Substitutions in an antibody Fv against an elongation factor-like protein

The target was a translation elongation factor-like protein from Anaerolineaceae.

Target sequence: MEGKKVGEVVHYYDRISVAVIDVRGALKIGDTVHFLGHGSDFQQSISSMQIENEPILQANLGDMIALKTIKPVKRGTTLYVITD

Starting Fv, numbered sequentially along each chain: VH: EVQLVESGGGVVQPGRSLRLSCAASGFTFGIGVLHWVRQAPGKGLEWVAVIIIAVNVKYYADSVKGRFTISRDNSKSTLYLQMNNLRAEDTAVYYCAREIEYGVGGSPSNVGTIEYWGQGTLVTVSS VL: QSVLTQPPSVSAAPGQKVTISCSGSSSNIGARTVSWYQQLPGTAPKLLIYDNNKRLSGIPDRFSGSKSGTSATLGITGLQTGDEADYYCGTLDTSKNTDVFGGGTKLTVL

The two are predicted to dock like this:
């Protein structure tokens, strides 16, 4: 694992293919994130993030964000930013 | 245990407004997916609205779009339905309802599956 | 934009079996999972079946569900007088991203 932990999936809403993330470290558009745990092990780029349907460019500790995912994820799945 | 208790129903004239409340307990309110579902007397269930509380994303049935607003107050664990410009066809028992949680126990998606229902509150729109 | 169609009523004697159909389209039943609800007289609905064929905890195994194509079926065996209720199917309508219920089926146990 080469990433810094930046959050945890609080819930997944399959109606809109969106994970709700409790952010615990800095995230921004363009980051590569790794979803790991509870049967997930995949990476994706962040191309959009939202708070309450409003686009944002970066997220920080304490934010609750919506993030569109390429695969379903379960509550408790950890997010890491890959820093290589 | 999960509990959903509706209130605020009553008799109102057409064109008036009414706000329904649903006091929720027994689950983490802030991540819930909550619905309003109504049932006209002697008729079947009609879905009204849903809110994905954590992200404040909302959907409405066409029959109420533009007139009804679903909302919440996280500090009070309370769901609301603001009903404006009421019509006779809005007469129904209104149920507060909570959707089953995604992925519990490894299950696939159950979008729209309602696990818990309140007792309902009657709204009568009558001249 | 499709409506889930259920027969308005079904009936059978105690101990018998009934099935309740729910017909939809490719944008609802064909694309998403089906749930089934029981509404006893004077009460709120309760969930019986989710994910097409899974029983909610506490629901007897004489209740069963299935889905094929754009149709779903609720089966009830060993009918009891306490099964007299209205039964509704429900699913997501992907064309509008909204929820839909069938029109309901009244079960009479004679």
């Amino acid at each position: 694992m080469e990433g810094k932990k930046v959050g945890e999936v609080v819930h997944y809403y399959d109606r809109i293919s969106v994970a709700v993330i409790d952010v615990r470290g800095a995230l921004k558009i363009g980051d590569t994130v790794h979803f790991l745990g509870h049967g997930s092990d995949f990476q994706q780029s962040i191309s959009s993030m939202q708070i309450e349907n409003e686009p944002i460019l970066q997220a920080n500790l304490g934010d609750m964000i919506a993030l569109k995912t390429i695969k379903p994820v379960k509550r408790g799945t950890t997010l890491y930013v890959i820093t290589d | 245990e999960v509990q959903l208790v509706e209130s605020g129903g009553g008799v109102v004239q057409p064109g008036r407004s009414l706000r329904l409340s649903c006091a929720a307990s027994g689950f983490t309110f802030g991540i819930g997916v909550l619905h309003w579902v109504r049932q006209a007397p002697g008729k079947g269930l009609e879905w009204v609205a849903v809110i994905i509380i954590a992200v404040n994303v909302k959907y409405y049935a066409d029959s109420v779009k533009g007139r009804f607003t679903i909302s919440r107050d996280n500090s009070k664990s309370t769901l609301y339905l603001q009903m404006n410009n009421l019509r006779a066809e809005d007469t129904a028992v209104y149920y507060c309802a909570r959707e089953i949680e995604y992925g519990v126990g490894g299950s696939p998606s159950n979008v729209g599956t309602i696990e818990y229902w309140g007792q309902g509150t009657l709204v009568t729109v009558s001249s | 934009q499709s409506v889930l169609t259920q027969p308005p009523s079904v009936s059978a004697a105690p101990g018998q079996k009934v099935t309740i159909s729910c017909s939809g389209s490719s944008s609802n039943i064909g694309a998403r999972t089906v749930s089934w609800y029981q509404q006893l007289p004077g009460t709120a609905p309760k969930l019986l079946i989710y994910d097409n064929n899974k029983r909610l905890s506490g629901i007897p195994d004489r209740f069963s569900g299935s889905k094929s194509g754009t149709s779903a079926t609720l089966g009830i065996t060993g009918l009891q007088t306490g099964d007299e209720a209205d039964y509704y199917c429900g699913t997501l309508d992907t064309s509008k991203n909204t929820d839909v219920f069938g029109g309901g089926t009244k079960l009479t146990v004679l």

None of these binders was made or assayed; all structures and binding effects are predictions.

In the first step, heavy-chain Ala54 to Phe and Val111 to Arg appeared to improve predicted binding. Ala54, in CDR-H2, had rested on target Val20, whereas the phenyl ring spread across a hydrophobic patch of target Tyr13, Val20, Met64, Ile65 and Ala66. In CDR-H3, Arg111 stayed against target Asp14 but traded contact with target Arg15 for a hydrogen bond to the backbone of target Tyr12. Either substitution could have contributed, and both entered the incumbent, the best design so far.

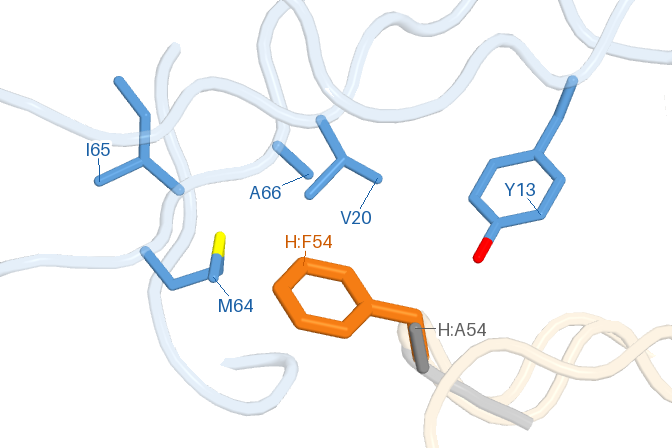
Heavy-chain Ala54 (gray, overlaid on the new pose) to Phe (orange), with target Tyr13, Val20, Met64, Ile65 and Ala66 in blue. Dashes in these pictures mark polar contacts in a single prediction; the discussion ignores those that don't recur across predictions.

Applied to the incumbent, heavy-chain Gly106 to Asp, Ser109 to Ile and Asn110 to Tyr, with light-chain Thr98 to Val, favored binding in the prediction. In CDR-H3, Ile109 left a faint contact with target Asp14 and joined its neighbor Pro108 against target Pro72, while heavy-chain Gly105 gained a backbone hydrogen bond with target Arg75. The other new side chains only grazed the target. The loop may have been better seated, although no substitution could be credited alone. All were kept.

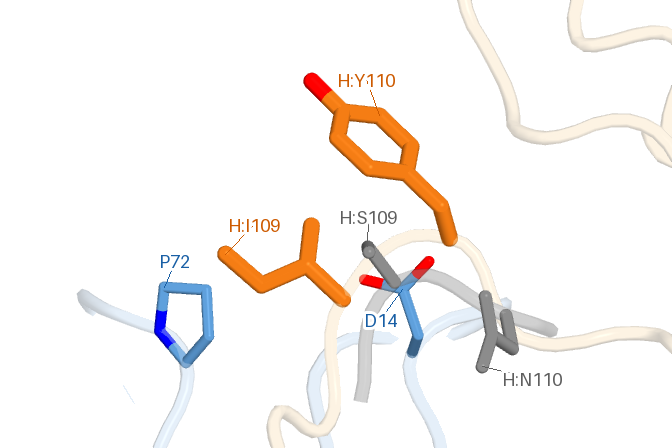
Heavy-chain Ser109 to Ile and Asn110 to Tyr, with target Asp14 and Pro72.

When heavy-chain Val104 to Ile was put into the binder, predicted affinity held. Both residues lay against target Arg75, so the extra carbon in CDR-H3 apparently added little. The incumbent stayed.

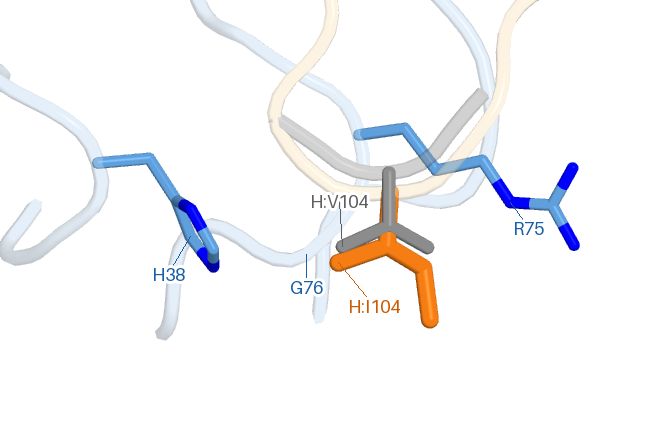
Heavy-chain Val104 to Ile, with target His38, Arg75 and Gly76.

Heavy-chain Phe54 to Leu, Tyr59 to Leu and Ile109 to Pro, with light-chain Asn97 to Pro, appeared to impair modelled binding. Leu54 reached target His11 but gave up target Met64, Ile65 and Ala66. Leu59 lost target Ile16, and Pro109 exchanged target Pro72 for target Tyr12 and Arg75. In CDR-L3, Pro97, which has no hydrogen bond donor, lost the asparagine's bonds to target Arg15. Any of these changes could have mattered, and none was kept.

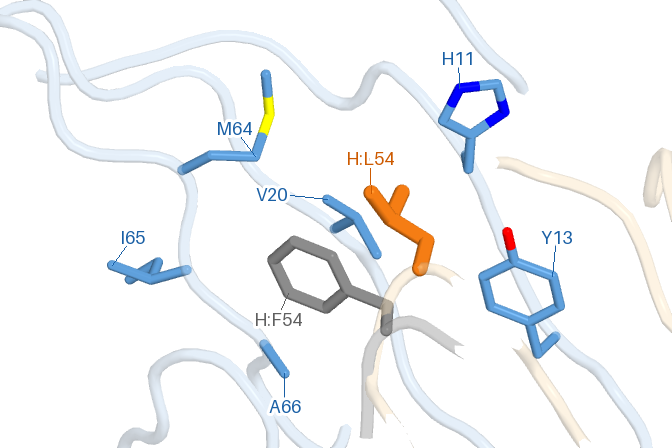
Heavy-chain Phe54 to Leu, with target His11, Tyr13, Val20, Met64, Ile65 and Ala66.

Applied together, heavy-chain Phe54 to Ile, Ser107 to Asp and Ile109 to Asn, with light-chain Asp99 to Lys, strongly disfavored predicted binding. The variant could not be placed reliably on the target, so its contacts offered no explanation. Light-chain Asp99 had formed a salt bridge with target Arg15, which makes charge reversal one plausible cause. The set was discarded.

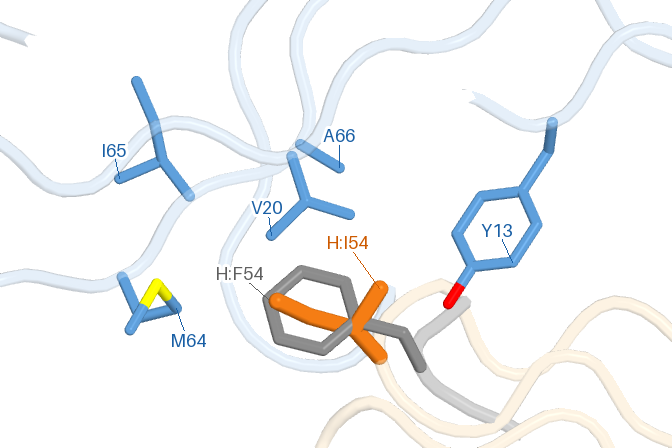
Heavy-chain Phe54 to Ile, with target Tyr13, Val20, Met64, Ile65 and Ala66.

When heavy-chain Ile52 to Asp was introduced alone, computed affinity fell sharply. This CDR-H2 isoleucine had nestled against target Tyr13, Arg15 and Ile16, of which aspartate retained only Tyr13. Heavy-chain Tyr59 also lost target Ile16. A carboxylate is costly to remove from water and probably suited this largely nonpolar surface poorly. Ile52 remained.

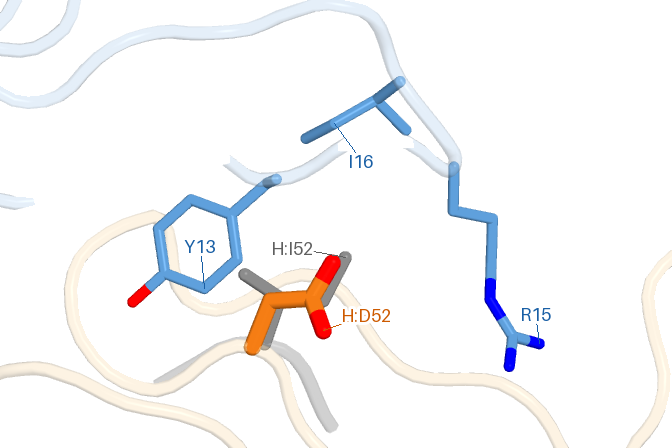
Heavy-chain Ile52 to Asp, with target Tyr13, Arg15 and Ile16.

In the next step, heavy-chain Phe54 to Arg and Gly105 to Asp appeared to impair predicted binding severely. Arg54 brought a charge to the hydrophobic patch and missed target Ile65 and Ala66. Asp105 lost the glycine's backbone hydrogen bonds to target Lys74 and Arg75, and heavy-chain Pro108 shed contacts too. The damage could have arisen in either loop, and the incumbent stood.

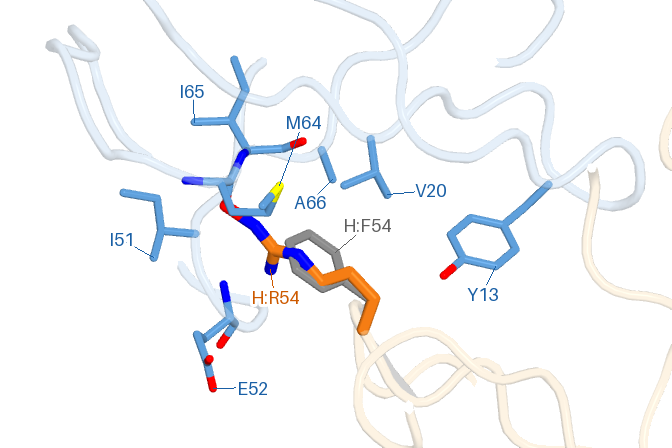
Heavy-chain Phe54 to Arg, with target residues including Tyr13, Val20, Met64, Ile65 and Ala66.

Applied to the incumbent by itself, heavy-chain Phe54 to Ile strongly disfavored modelled binding. Isoleucine kept target Tyr13 and Val20 but fell short of target Met64, Ile65 and Ala66. This step isolated the position and suggested that hydrophobicity was insufficient without the reach and flat face of the ring. Phe54 was retained.

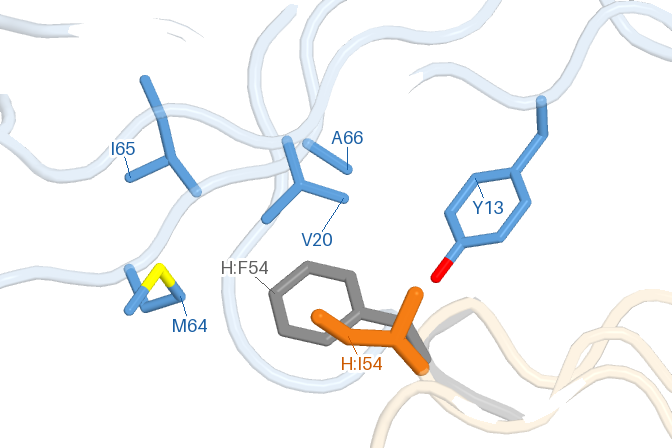
Heavy-chain Phe54 to Ile, with target Tyr13, Val20, Met64, Ile65 and Ala66.

When heavy-chain Ile31 to Pro was put into CDR-H1, predicted affinity was about unchanged. Proline preserved the backbone hydrogen bond to target Tyr13 and added contact with target His11, but heavy-chain Gly105 lost its bond to target Arg75. Gains and losses may have cancelled, and the proline was not adopted.

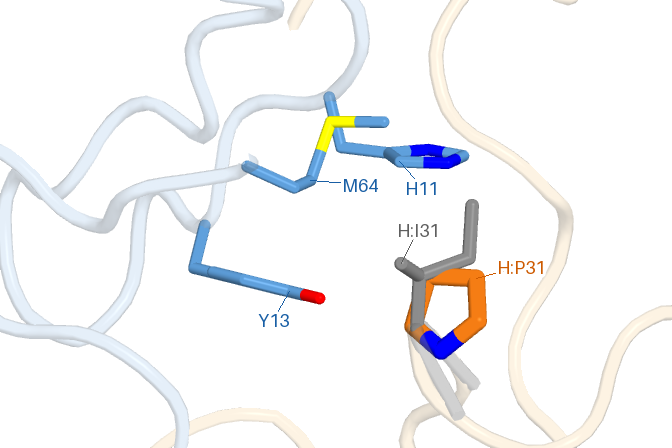
Heavy-chain Ile31 to Pro, with target His11, Tyr13 and Met64.

Heavy-chain Phe54 to Ala, Asp106 to Gly and Tyr110 to Asn, with light-chain Leu56 to Pro, appeared to weaken computed binding greatly. The binder shifted, and Ala54 met only Tyr13 of the target's patch. New hydrogen bonds from Asn110 to target His11 and Asp14 did not rescue it, and neither Gly106 nor Pro56 made lasting contact. Given the Ile54 result, losing the ring was a likely contributor. The variant was dropped.

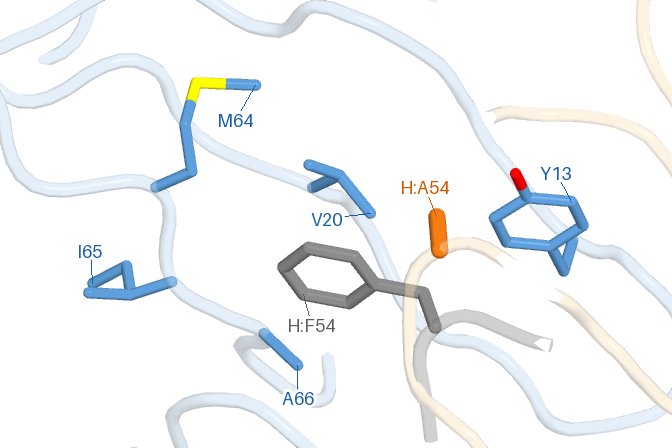
Heavy-chain Phe54 to Ala, with target Tyr13, Val20, Met64, Ile65 and Ala66.

Applied as a pair, heavy-chain Val55 to Ser and light-chain Arg32 to Lys heavily disfavored predicted binding. Val55 had brushed target Ile16, Gln50, Asn53 and Ala66, of which the smaller, polar serine reached only Ile16 and Asn53. Lys32, in CDR-L1, preserved the salt bridge with target Asp14. Although heavy-chain Pro108 also lost some packing, these modest changes did not explain so large a fall. Neither substitution was kept.

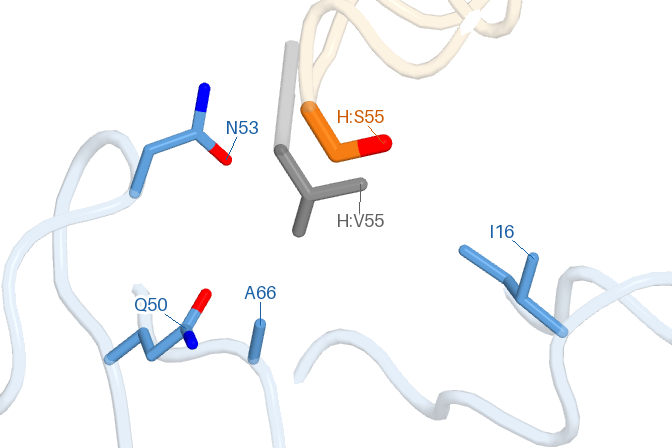
Heavy-chain Val55 to Ser, with target Ile16, Gln50, Asn53 and Ala66.

When heavy-chain Ser107 to Gly was introduced, predicted affinity rose. Both residues merely skimmed target Lys74, and heavy-chain Pro108 lifted off target Pro72, Val73 and Lys74, so the contacts did not account for the gain. Glycine may have allowed CDR-H3 a less strained conformation. This variant became the incumbent.

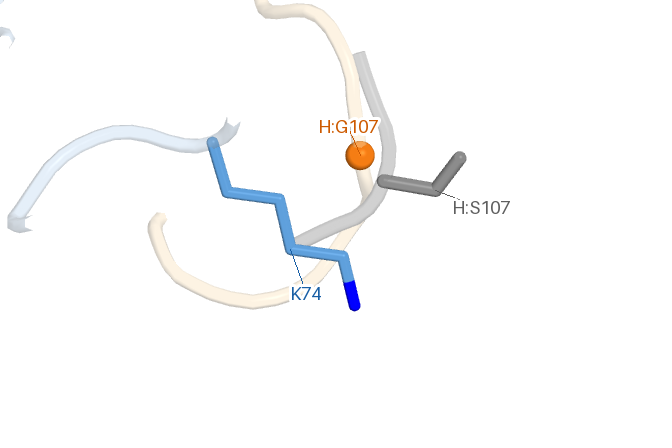
Heavy-chain Ser107 to Gly, with target Lys74.

Heavy-chain Val55 to Arg appeared to impair modelled binding severely. Where valine had touched lightly, arginine pressed on target Ile16, Val18 and Ala66 and hydrogen-bonded to target Gln50. The cost of fitting a long, charged side chain among nonpolar residues may have outweighed those contacts. Val55 stayed.

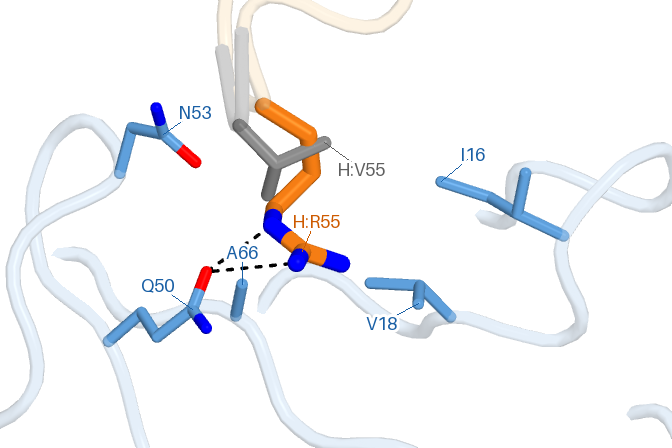
Heavy-chain Val55 to Arg, with target Ile16, Val18, Gln50, Asn53 and Ala66.

Applied to the incumbent, heavy-chain Val55 to Ile, Gly105 to Ala, Pro108 to Lys and Arg111 to Met strongly disfavored computed binding. Ile55 settled on target Ile16, and Met111 on target Tyr13 and Asp14, where their predecessors had made only light contact. Ala105 lost a glancing contact with target Lys74, and position 108 remained clear of the target. The contacts revealed no obvious cause, and the set was rejected.

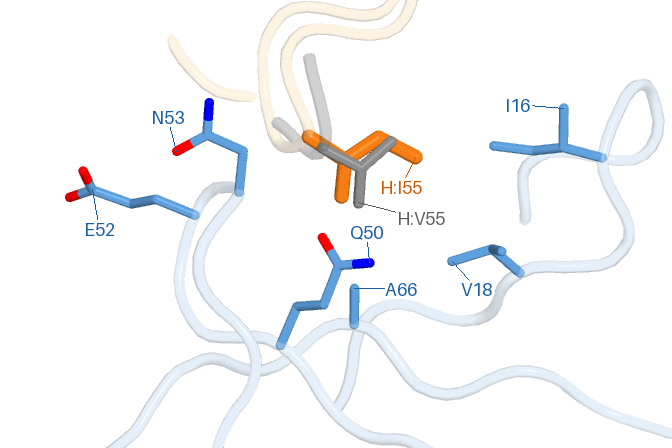
Heavy-chain Val55 to Ile, with target Ile16, Val18, Gln50, Glu52, Asn53 and Ala66.

When heavy-chain Val55 to Tyr, Ile109 to Pro and Arg111 to His were combined with light-chain Asn97 to Leu, predicted affinity fell steeply. Tyr55 covered target Tyr13, Ile16, Val18, Asn53 and Ala66, but heavy-chain Phe54 lost target Tyr13, suggesting that the rings competed for space. Pro109 and His111 sat more firmly on target Tyr12 and Asp14, respectively, while Leu97 kept only its backbone hydrogen bond to target Arg15. No single cause was isolated, and the incumbent stood.

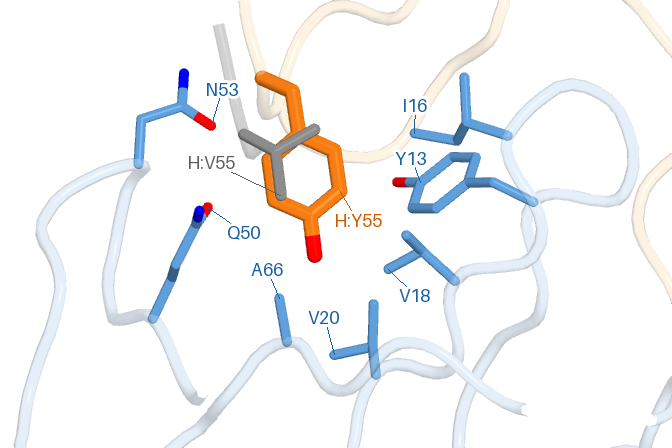
Heavy-chain Val55 to Tyr, with target residues including Tyr13, Ile16, Val18, Asn53 and Ala66.

The best design overall carried heavy-chain Phe54, Asp106, Gly107, Ile109, Tyr110 and Arg111, with light-chain Val98. It was predicted to bind far better than the starting Fv, through a confidently modelled interface.

Final sequence: VH: EVQLVESGGGVVQPGRSLRLSCAASGFTFGIGVLHWVRQAPGKGLEWVAVIIIFVNVKYYADSVKGRFTISRDNSKSTLYLQMNNLRAEDTAVYYCAREIEYGVGDGPIYRGTIEYWGQGTLVTVSS VL: QSVLTQPPSVSAAPGQKVTISCSGSSSNIGARTVSWYQQLPGTAPKLLIYDNNKRLSGIPDRFSGSKSGTSATLGITGLQTGDEADYYCGTLDTSKNVDVFGGGTKLTVL

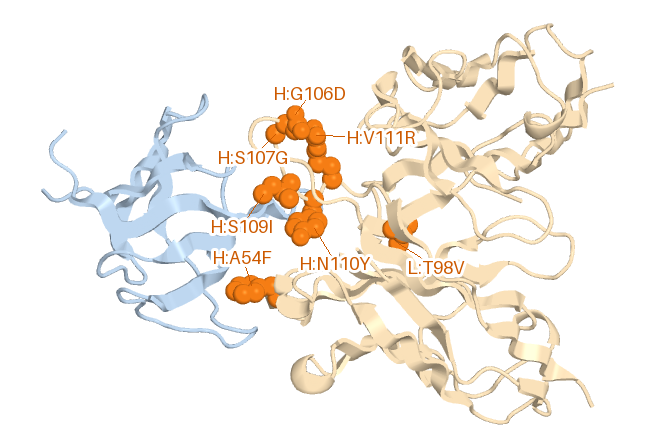
The final complex, with the target pale blue, the binder pale orange and the side chains changed from the start as orange spheres.

The predictions favored a hydrophobic CDR-H2: a phenyl ring at heavy-chain position 54 for target Tyr13, Val20, Met64, Ile65 and Ala66, an aliphatic residue at 52 and a compact valine at 55, with heavy-chain Val57 and Tyr59 covering target Ile16. Complementary charges accompanied this core, although none was tested alone. Heavy-chain Glu99 and light-chain Asp99 paired with target Arg15, supported by hydrogen bonds from light-chain Asn97, while light-chain Arg32 met target Asp14 and heavy-chain Glu101 met target Arg75. Glycine was preferred to serine at heavy-chain position 107. The predictions disfavored aspartate at heavy-chain 52, arginine at 55 and every variant that gave up the ring at 54. With less certainty, because the substitutions came in groups, they also argued against replacing heavy-chain Gly105 or the light-chain partners of target Asp14 and Arg15.